# Minibinder swaps against a WG repeat-containing protein from Paenibacillus

Target sequence: MSGEFVIPPKYYQVKEFSEGLAGTRKKKGGKWGYVDSSGKEVIKYKYQSVWVFENGVAPFENKDKYGYMNKEGNHIWNNVFSTASEFKNGLGLVTYNGEWGYVDGQGNWVYKLKNFNLLH

Starting binder: MIEEFIERSEKEAKELVGQLEDKAIAGIMSAMYNGAVEYYKEGKYKSDEEYMEDVEELLDFIKFVIENQ

Here is the predicted structure of the unmutated complex.
């Protein structure tokens, strides 16, 4: 028994814990951040939406665009994507300027579907 | 040669899209394929080779999505 006292913040919504962090918001319509398993705020409440961490990376939404952050809350990718998936196998599936591709957790494009801008 | 490509690529596109677990992604990939087909039928590709290259790129991308889903 650790003897720790936890004073949990009141949450309106808490997402699933993954890799030791869970997305939370304190009120309906409020901004999202992340807490650890003890309820300590690790990433500040400033995002429109957040998702679960996989392979050390989580997508976030801000200013109506998507990006990726690491577990310290640092942006691997700023909010530039039109869509962004949760990471699987170290990769995220994204769209940028109508183009599909995969990005990794080191700020690199891994695969781009080039020249396929046929919007009908 | 182009006629054989059209026949094979249509079959392959159906098979690959059917393997996509995310229905929204499957719908978008299908729409991109159908868009390329319509663009070709409208005579808007510069050559048969340009059309075939676009379709092959899309099919290869769908295979990569399947491998990583």
């Amino acid at each position: 028994m650790s003897g720790e006292f936890v004073i949990p913040p009141k949450y309106y919504q808490v997402k699933e814990f993954s890799e030791g962090l869970a997305g939370t918001r304190k009120k309906k319509g409020g901004k999202w951040g992340y807490v650890d398993s003890s309820g300590k705020e690790v990433i500040k409440y400033k995002y429109q939406s957040v998702w679960v961490f996989e392979n050390g990376v989580a997508p976030f939404e801000n200013k109506d665009k998507y990006g990726y952050m690491n577990k310290e809350g640092n942006h691997i990718w700023n909010n530039v994507f039109s869509t962004a998936s949760e990471f699987k196998n170290g990769l995220g599936l994204v769209t940028y300027n109508g183009e599909w591709g995969y990005v990794d957790g080191q700020g690199n494009w891994v695969y781009k579907l080039k020249n396929f801008n046929l919007l009908h | 040669m182009i006629e054989e490509f059209i026949e094979r690529s249509e079959k392959e596109a159906k098979e690959l899209v059917g393997q996509l677990e995310d229905k929204a992604i499957a719908g978008i990939m299908s729409a991109m394929y159908n868009g390329a087909v319509e663009y070709y039928k409208e005579g808007k590709y510069k050559s048969d080779e340009e059309y075939m290259e676009d379709v092959e790129e899309l099919l290869d991308f769908i295979k990569f999505v399947i491998e990583n889903q």

All structures here are modeled, so read every effect on binding as a prediction, not a measurement.

## Q69E

Can you tell me what Q69E does to affinity for the target?

Prediction: Leaves it unchanged. The binder's terminal loop residue only grazes target Lys88, as glutamine or glutamate, so the added charge probably has little to act on. The starting binder remains the template, the best design so far.

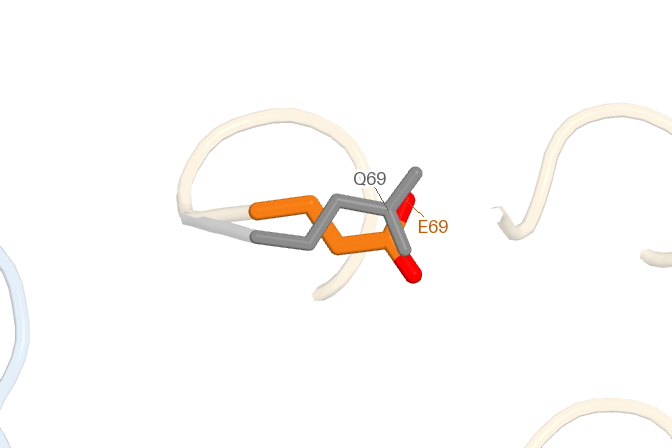
Q69E, with no target residue near enough to draw; close-ups show old side chains gray, new ones orange and target residues blue. In every panel, a dashed line is a polar contact in that particular model; only those that persist from model to model count as bonds in the text.

## D54W/E57W

Is the effect of D54W/E57W on affinity positive, negative, or null?

Prediction: Negative, with no reliable pose. On the binder's helix 3, Asp54 packs against target Phe116, while Glu57 brushes target Leu113 and Lys114. Two tryptophans may be too bulky here. The template stays.

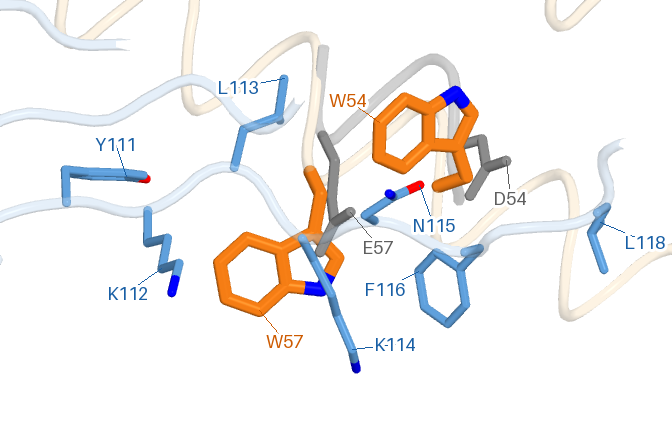
D54W/E57W beside target Leu113, Lys114 and Phe116.

## D54N

Can you assess whether D54N damages binding to the target?

Prediction: It doesn't; binding is stable. Asparagine rests on target Phe116 as the similarly shaped aspartate does, suggesting that the charge is dispensable. The template keeps Asp54.

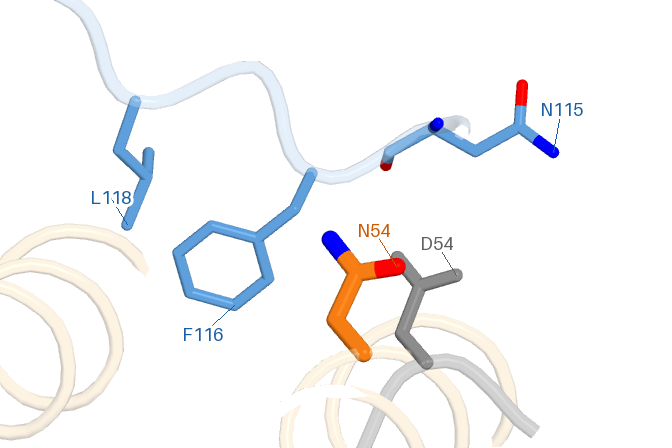
D54N near target Asn115, Phe116 and Leu118.

## A36G

What is your best estimate of whether A36G strengthens, weakens or preserves binding?

Prediction: Preserves it. Removing this helix 2 methyl group loosens contact with target Phe116. Binder Tyr39 also leaves target Leu118, and binder Asn68 stops packing on target Tyr102, so these contacts seem peripheral. Ala36 stays.

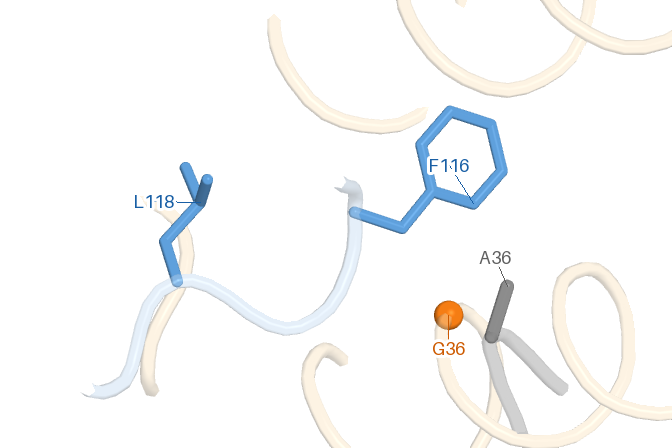
A36G near target Phe116 and Leu118.

## F61T

Could you advise me whether F61T weakens or strengthens the binder's grip?

Prediction: Weakens it greatly, leaving no dependable pose. Binder Phe61, on helix 3, lies across target Trp100, Gly101, Tyr102, Tyr111 and Leu113. Small, polar threonine probably cannot cover this largely aromatic strand surface. The swap is dropped.

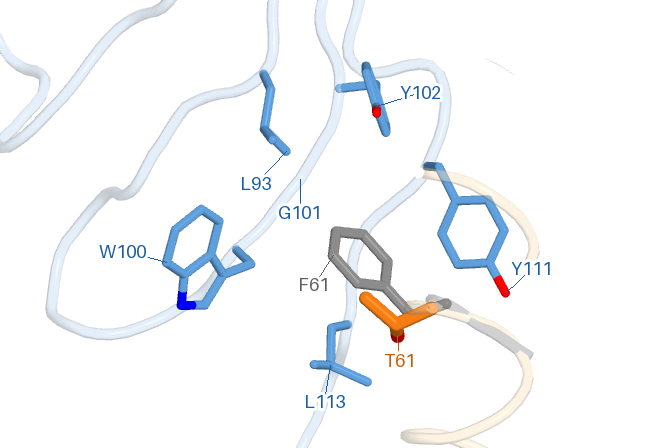
F61T, laid onto the template's pose, near target Trp100, Tyr102 and Tyr111.

## D60Y

Does the D60Y variant weaken or strengthen association with the target?

Prediction: Does neither. On helix 3, tyrosine packs against target Tyr111, which aspartate only skims, but binder Tyr39 loses target Leu118. The extra ring contact brings no net gain, and Asp60 stays.

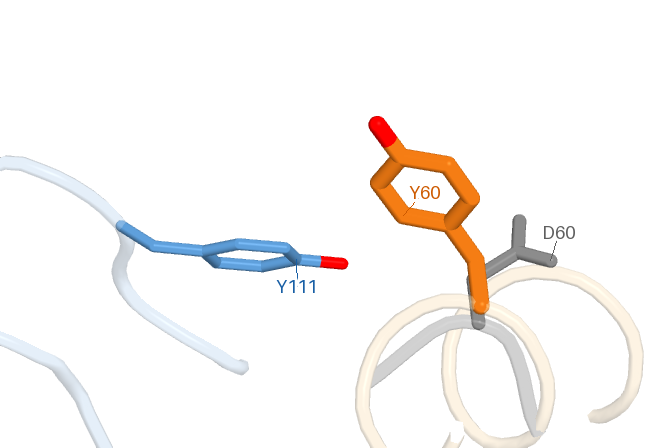
D60Y beside target Tyr111.

## V65M

What does V65M do to affinity for the target?

Prediction: Raises it. Both side chains pack from helix 3 onto target Tyr102, so no new partner explains the gain. Flexible methionine may fit the ring better, and it generally suits helices better than valine. This variant becomes the template.

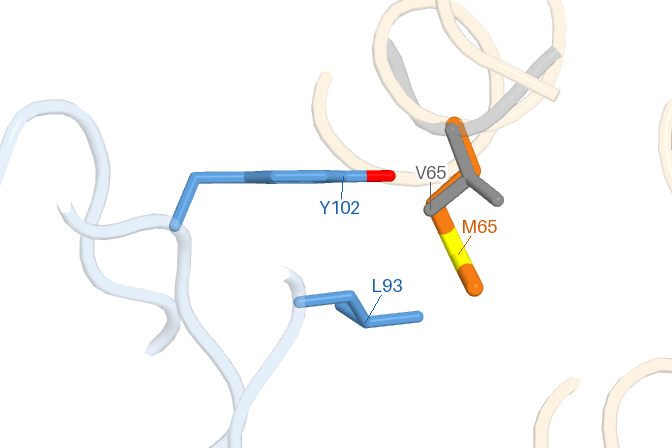
V65M near target Leu93 and Tyr102.

## M29P/D60W

Is the effect of M29P/D60W on affinity positive, negative, or null?

Prediction: Strongly negative, with no credible pose. Binder Met29 packs on target Trp100, while binder Asp60 hardly reaches target Tyr111. Since position 60 tolerates tyrosine, proline disrupting helix 2 is the likelier cause, though unproven. Neither swap is kept.

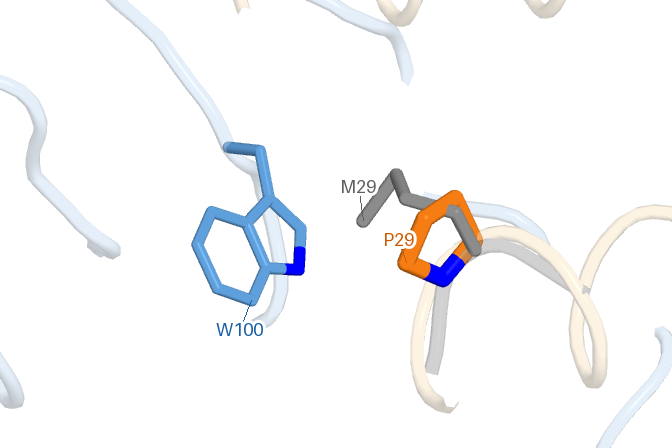
M29P, laid onto the template's pose, beside target Trp100.

## M29V/N68E

Does M29V/N68E damage binding to the target?

Prediction: It does; binding suffers badly, and the pose becomes uncertain. Valine may be too short to replace binder Met29 against target Trp100. Glutamate adds charge where binder Asn68 lightly touches target Lys88, Asn89, Leu91 and Tyr102. Either could be responsible, and both are discarded.

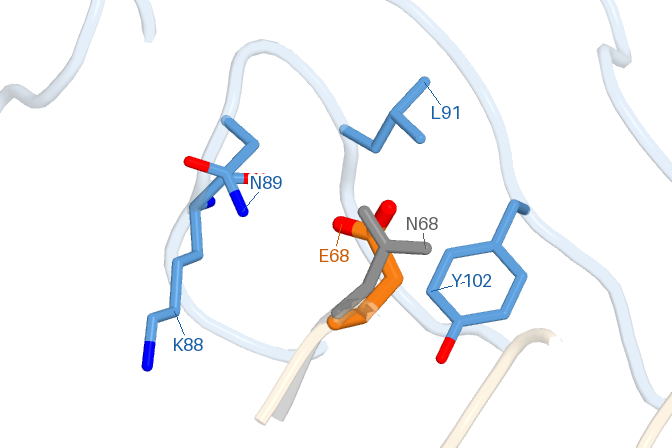
N68E, laid onto the template's pose, near target Lys88, Asn89, Leu91 and Tyr102.

## F61Y/F64L

By your best estimate, does F61Y/F64L strengthen, weaken or preserve binding?

Prediction: Weakens it severely, with no trustworthy pose. Besides its packing, binder Phe61 makes a backbone hydrogen bond to target Tyr111; binder Phe64, a helical turn away, covers target Leu91, Tyr102 and Tyr111. Burying a hydroxyl at 61 or losing the ring at 64 could each be costly. Both phenylalanines stay.

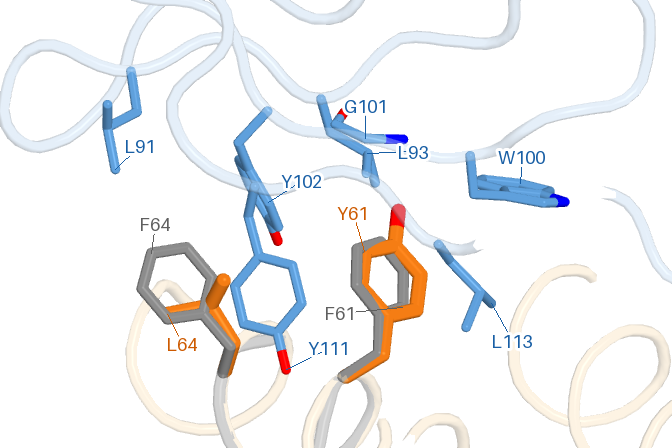
F61Y/F64L, laid onto the template's pose, near target Leu91, Trp100, Tyr102 and Tyr111.

## F61L

Could you advise me whether F61L weakens or strengthens the grip on the target?

Prediction: Weakens it sharply, and no clear pose emerges. Leucine keeps the position hydrophobic, so that property alone seems insufficient. The target surface around Trp100, Tyr102 and Tyr111 apparently needs a broad, flat ring. The template keeps Phe61.

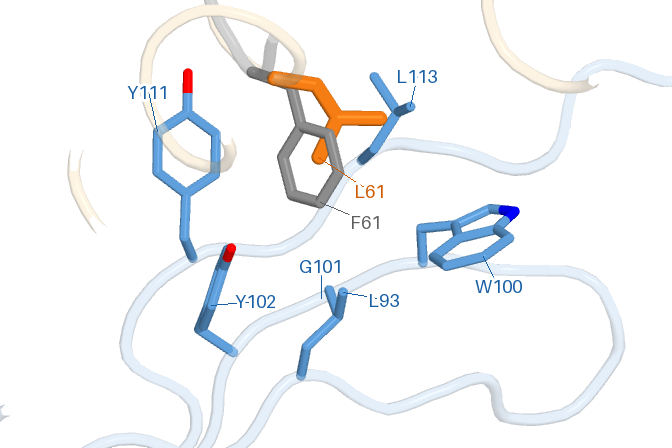
F61L, laid onto the template's pose, near target Trp100, Tyr102 and Tyr111.

## I25V/F61P

Does the I25V/F61P variant weaken or strengthen association with the target?

Prediction: Weakens it drastically, with no convincing pose. Binder Ile25, on helix 2, only brushes target Leu93 and Trp100. Proline removes the central ring and may kink helix 3, which probably matters more than shortening Ile25. Both swaps are dropped.

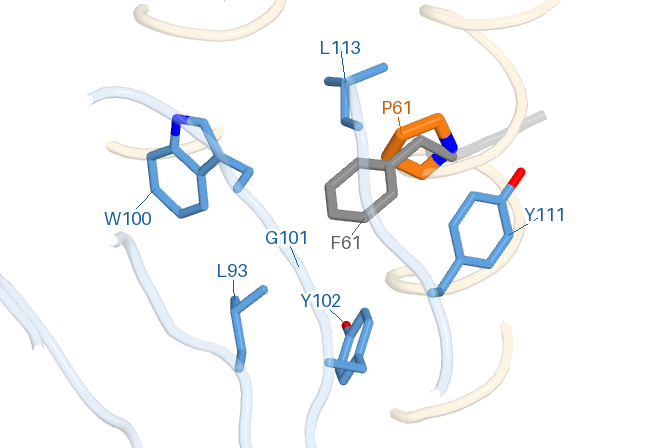
F61P, laid onto the template's pose, near target Trp100, Tyr102 and Tyr111.

## I28R/F61E

Can you tell me what I28R/F61E does to affinity?

Prediction: Lowers it steeply, leaving the pose unresolved. Binder Ile28, on helix 2, shares target Trp100 with binder Phe61. Both nonpolar contacts give way to charges, which are costly to bury, though losing Phe61 could suffice alone. The template stays.

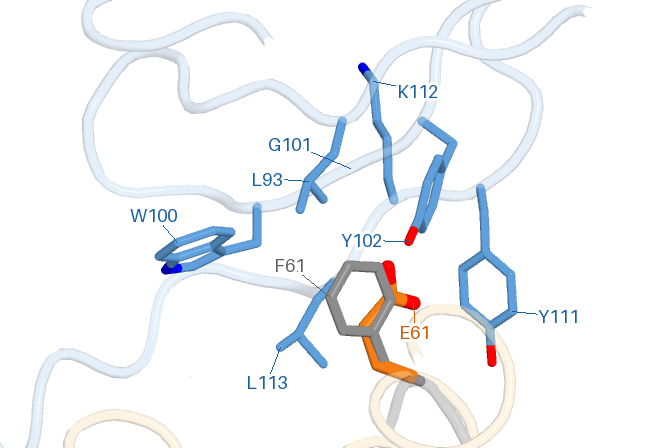
F61E, laid onto the template's pose, near target Trp100, Tyr102 and Tyr111.

## M29F

Is the effect of M29F on affinity positive, negative, or null?

Prediction: Positive. Phenylalanine keeps methionine's contact with target Trp100, and binder Glu57 now packs against target Lys114. A rigid ring plausibly sits better against the indole than a flexible chain does. Phe29 joins Met65 in the template.

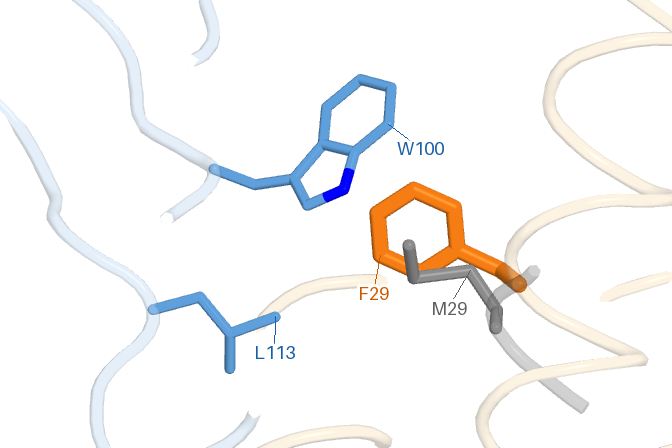
M29F near target Trp100 and Leu113.

## A24D/I28T

Can you assess whether A24D/I28T damages binding to the target?

Prediction: It doesn't; binding improves. On the binder's helix 2, position 24 has no lasting target contact before or after. Thr28 still packs on target Trp100, and binder Phe29 gains target Leu113. The smaller threonine may let that ring settle, but neither swap is tested alone. Both enter the template.

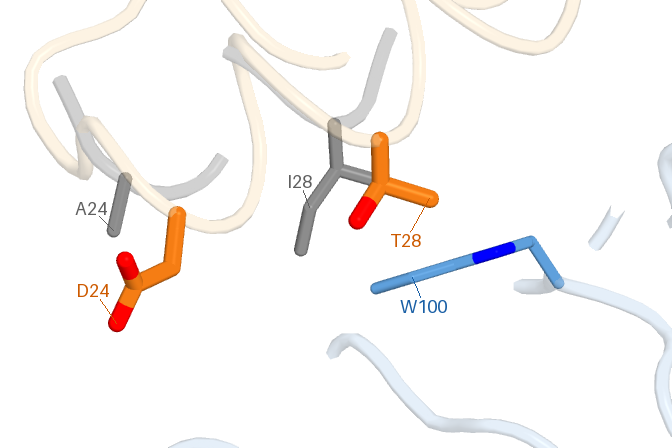
A24D/I28T with target Trp100.

## T28F/F64K

Would you estimate that T28F/F64K strengthens, weakens or preserves binding?

Prediction: Weakens it heavily, with no reliable pose. A ring replacing binder Thr28 may crowd target Trp100, while lysine replaces binder Phe64 with a charge against target Leu91, Tyr102 and Tyr111. Their effects cannot be separated, and neither is kept.

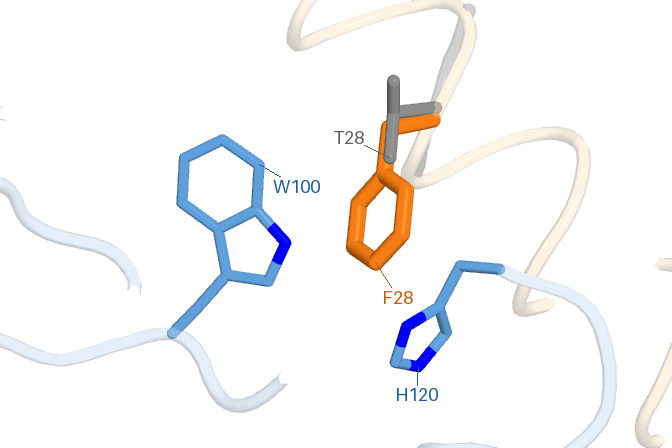
T28F, laid onto the template's pose, near target Trp100 and His120.

## F29K/E57R

Could you advise me whether F29K/E57R weakens or strengthens the binder's grip?

Prediction: Weakens it greatly, and the pose is uncertain. Binder Phe29 covers target Trp100 and Leu113; binder Glu57 packs on Leu113 and hydrogen-bonds to the target's Lys114 backbone. Lysine gives up the ring, and arginine, a donor, probably cannot replace an acceptor. The template stays.

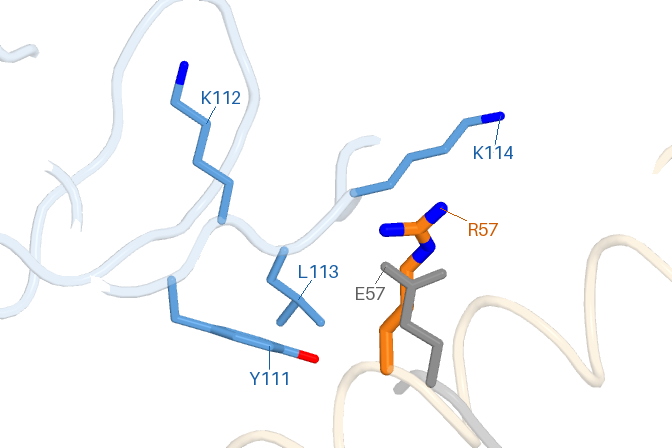
E57R near target Tyr111, Lys112, Leu113 and Lys114.

## M32Q/E57N

Does the M32Q/E57N variant weaken or strengthen association with the target?

Prediction: Weakens it severely, in a different pose. Binder Met32, on helix 2, bridges target Trp100 and Phe116; Gln32 instead meets target Leu113 and Lys114, bonding to the latter's backbone. Binder Asn57 loses glutamate's contacts and just grazes target Tyr111. The new bond apparently cannot repay these losses, and both swaps are dropped.

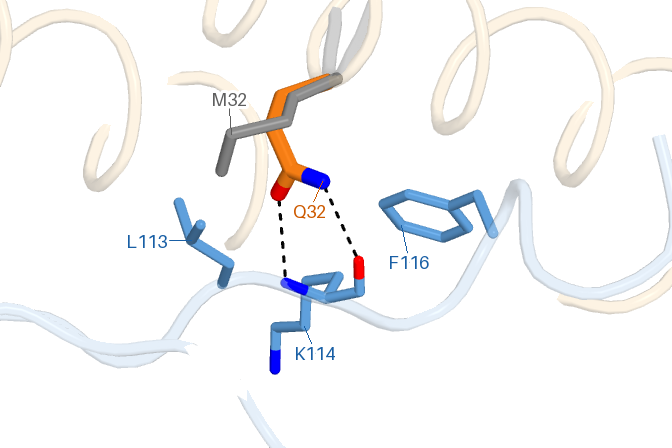
M32Q, with the old binder laid onto the new pose, near target Leu113, Lys114 and Phe116.

## D54L

What does D54L do to affinity for the target?

Prediction: Lowers it sharply. Leucine leaves target Phe116 for Leu118 and Leu119. Binder Tyr45 and Glu50 gain target Leu118, and binder Glu57 bonds to target Asn115. However, binder Phe29 loses target Leu113 and binder Leu58 loses target Phe116, suggesting that core packing is traded for less useful edge contacts. Asp54 stays.

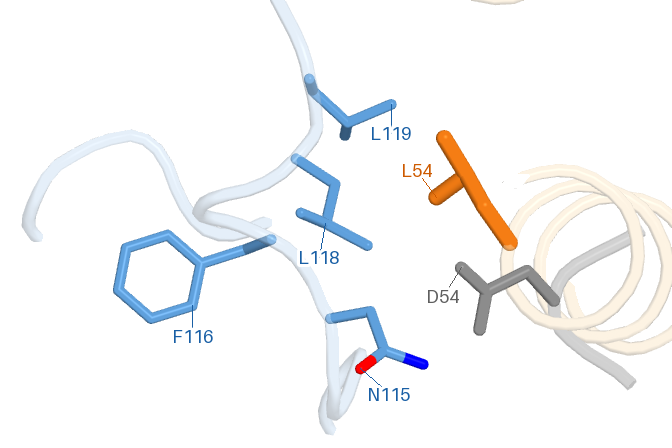
D54L near target Asn115, Phe116, Leu118 and Leu119.

## What the target wants

The best design carries A24D/I28T/M29F/V65M. It is predicted to bind far better than the starting binder, with a confidently modeled interface.

Final binder: MIEEFIERSEKEAKELVGQLEDKDIAGTFSAMYNGAVEYYKEGKYKSDEEYMEDVEELLDFIKFMIENQ

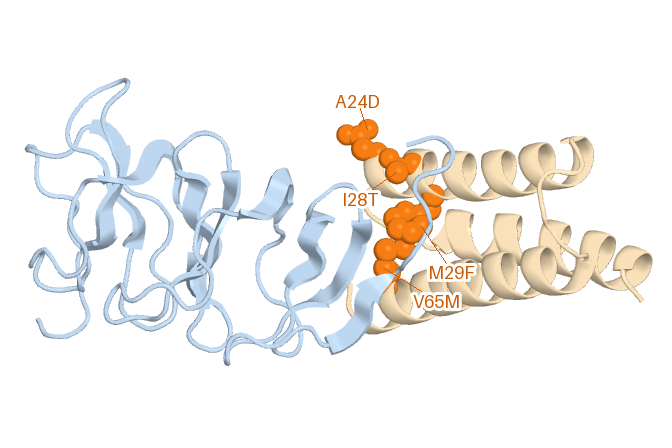
The final complex, with the target pale blue, the binder pale orange and changed side chains as orange spheres.

The predictions favor a nonpolar core against the target's aromatic strands. Binder Phe61 anchors it, spanning target Leu93, Trp100, Gly101, Tyr102, Tyr111 and Leu113; every variant replacing it fares far worse. Binder Phe29 improves on methionine against target Trp100, and binder Met65 improves on valine against target Tyr102. Binder Phe64 and Met32 also look worth keeping, although they are only changed in pairs with other residues. Binder Ile25 and a compact Thr28 flank target Trp100, while binder Leu58 covers target Phe116.

At the rim, the models favor small, polar aspartate or asparagine at binder position 54, and retain hydrogen bonds from binder Glu57 to the target's Lys114 backbone and from binder Asn68 to target Asn89. They argue against helical prolines, charges in the core, tryptophans at both 54 and 57, and edge contacts gained at the expense of central packing.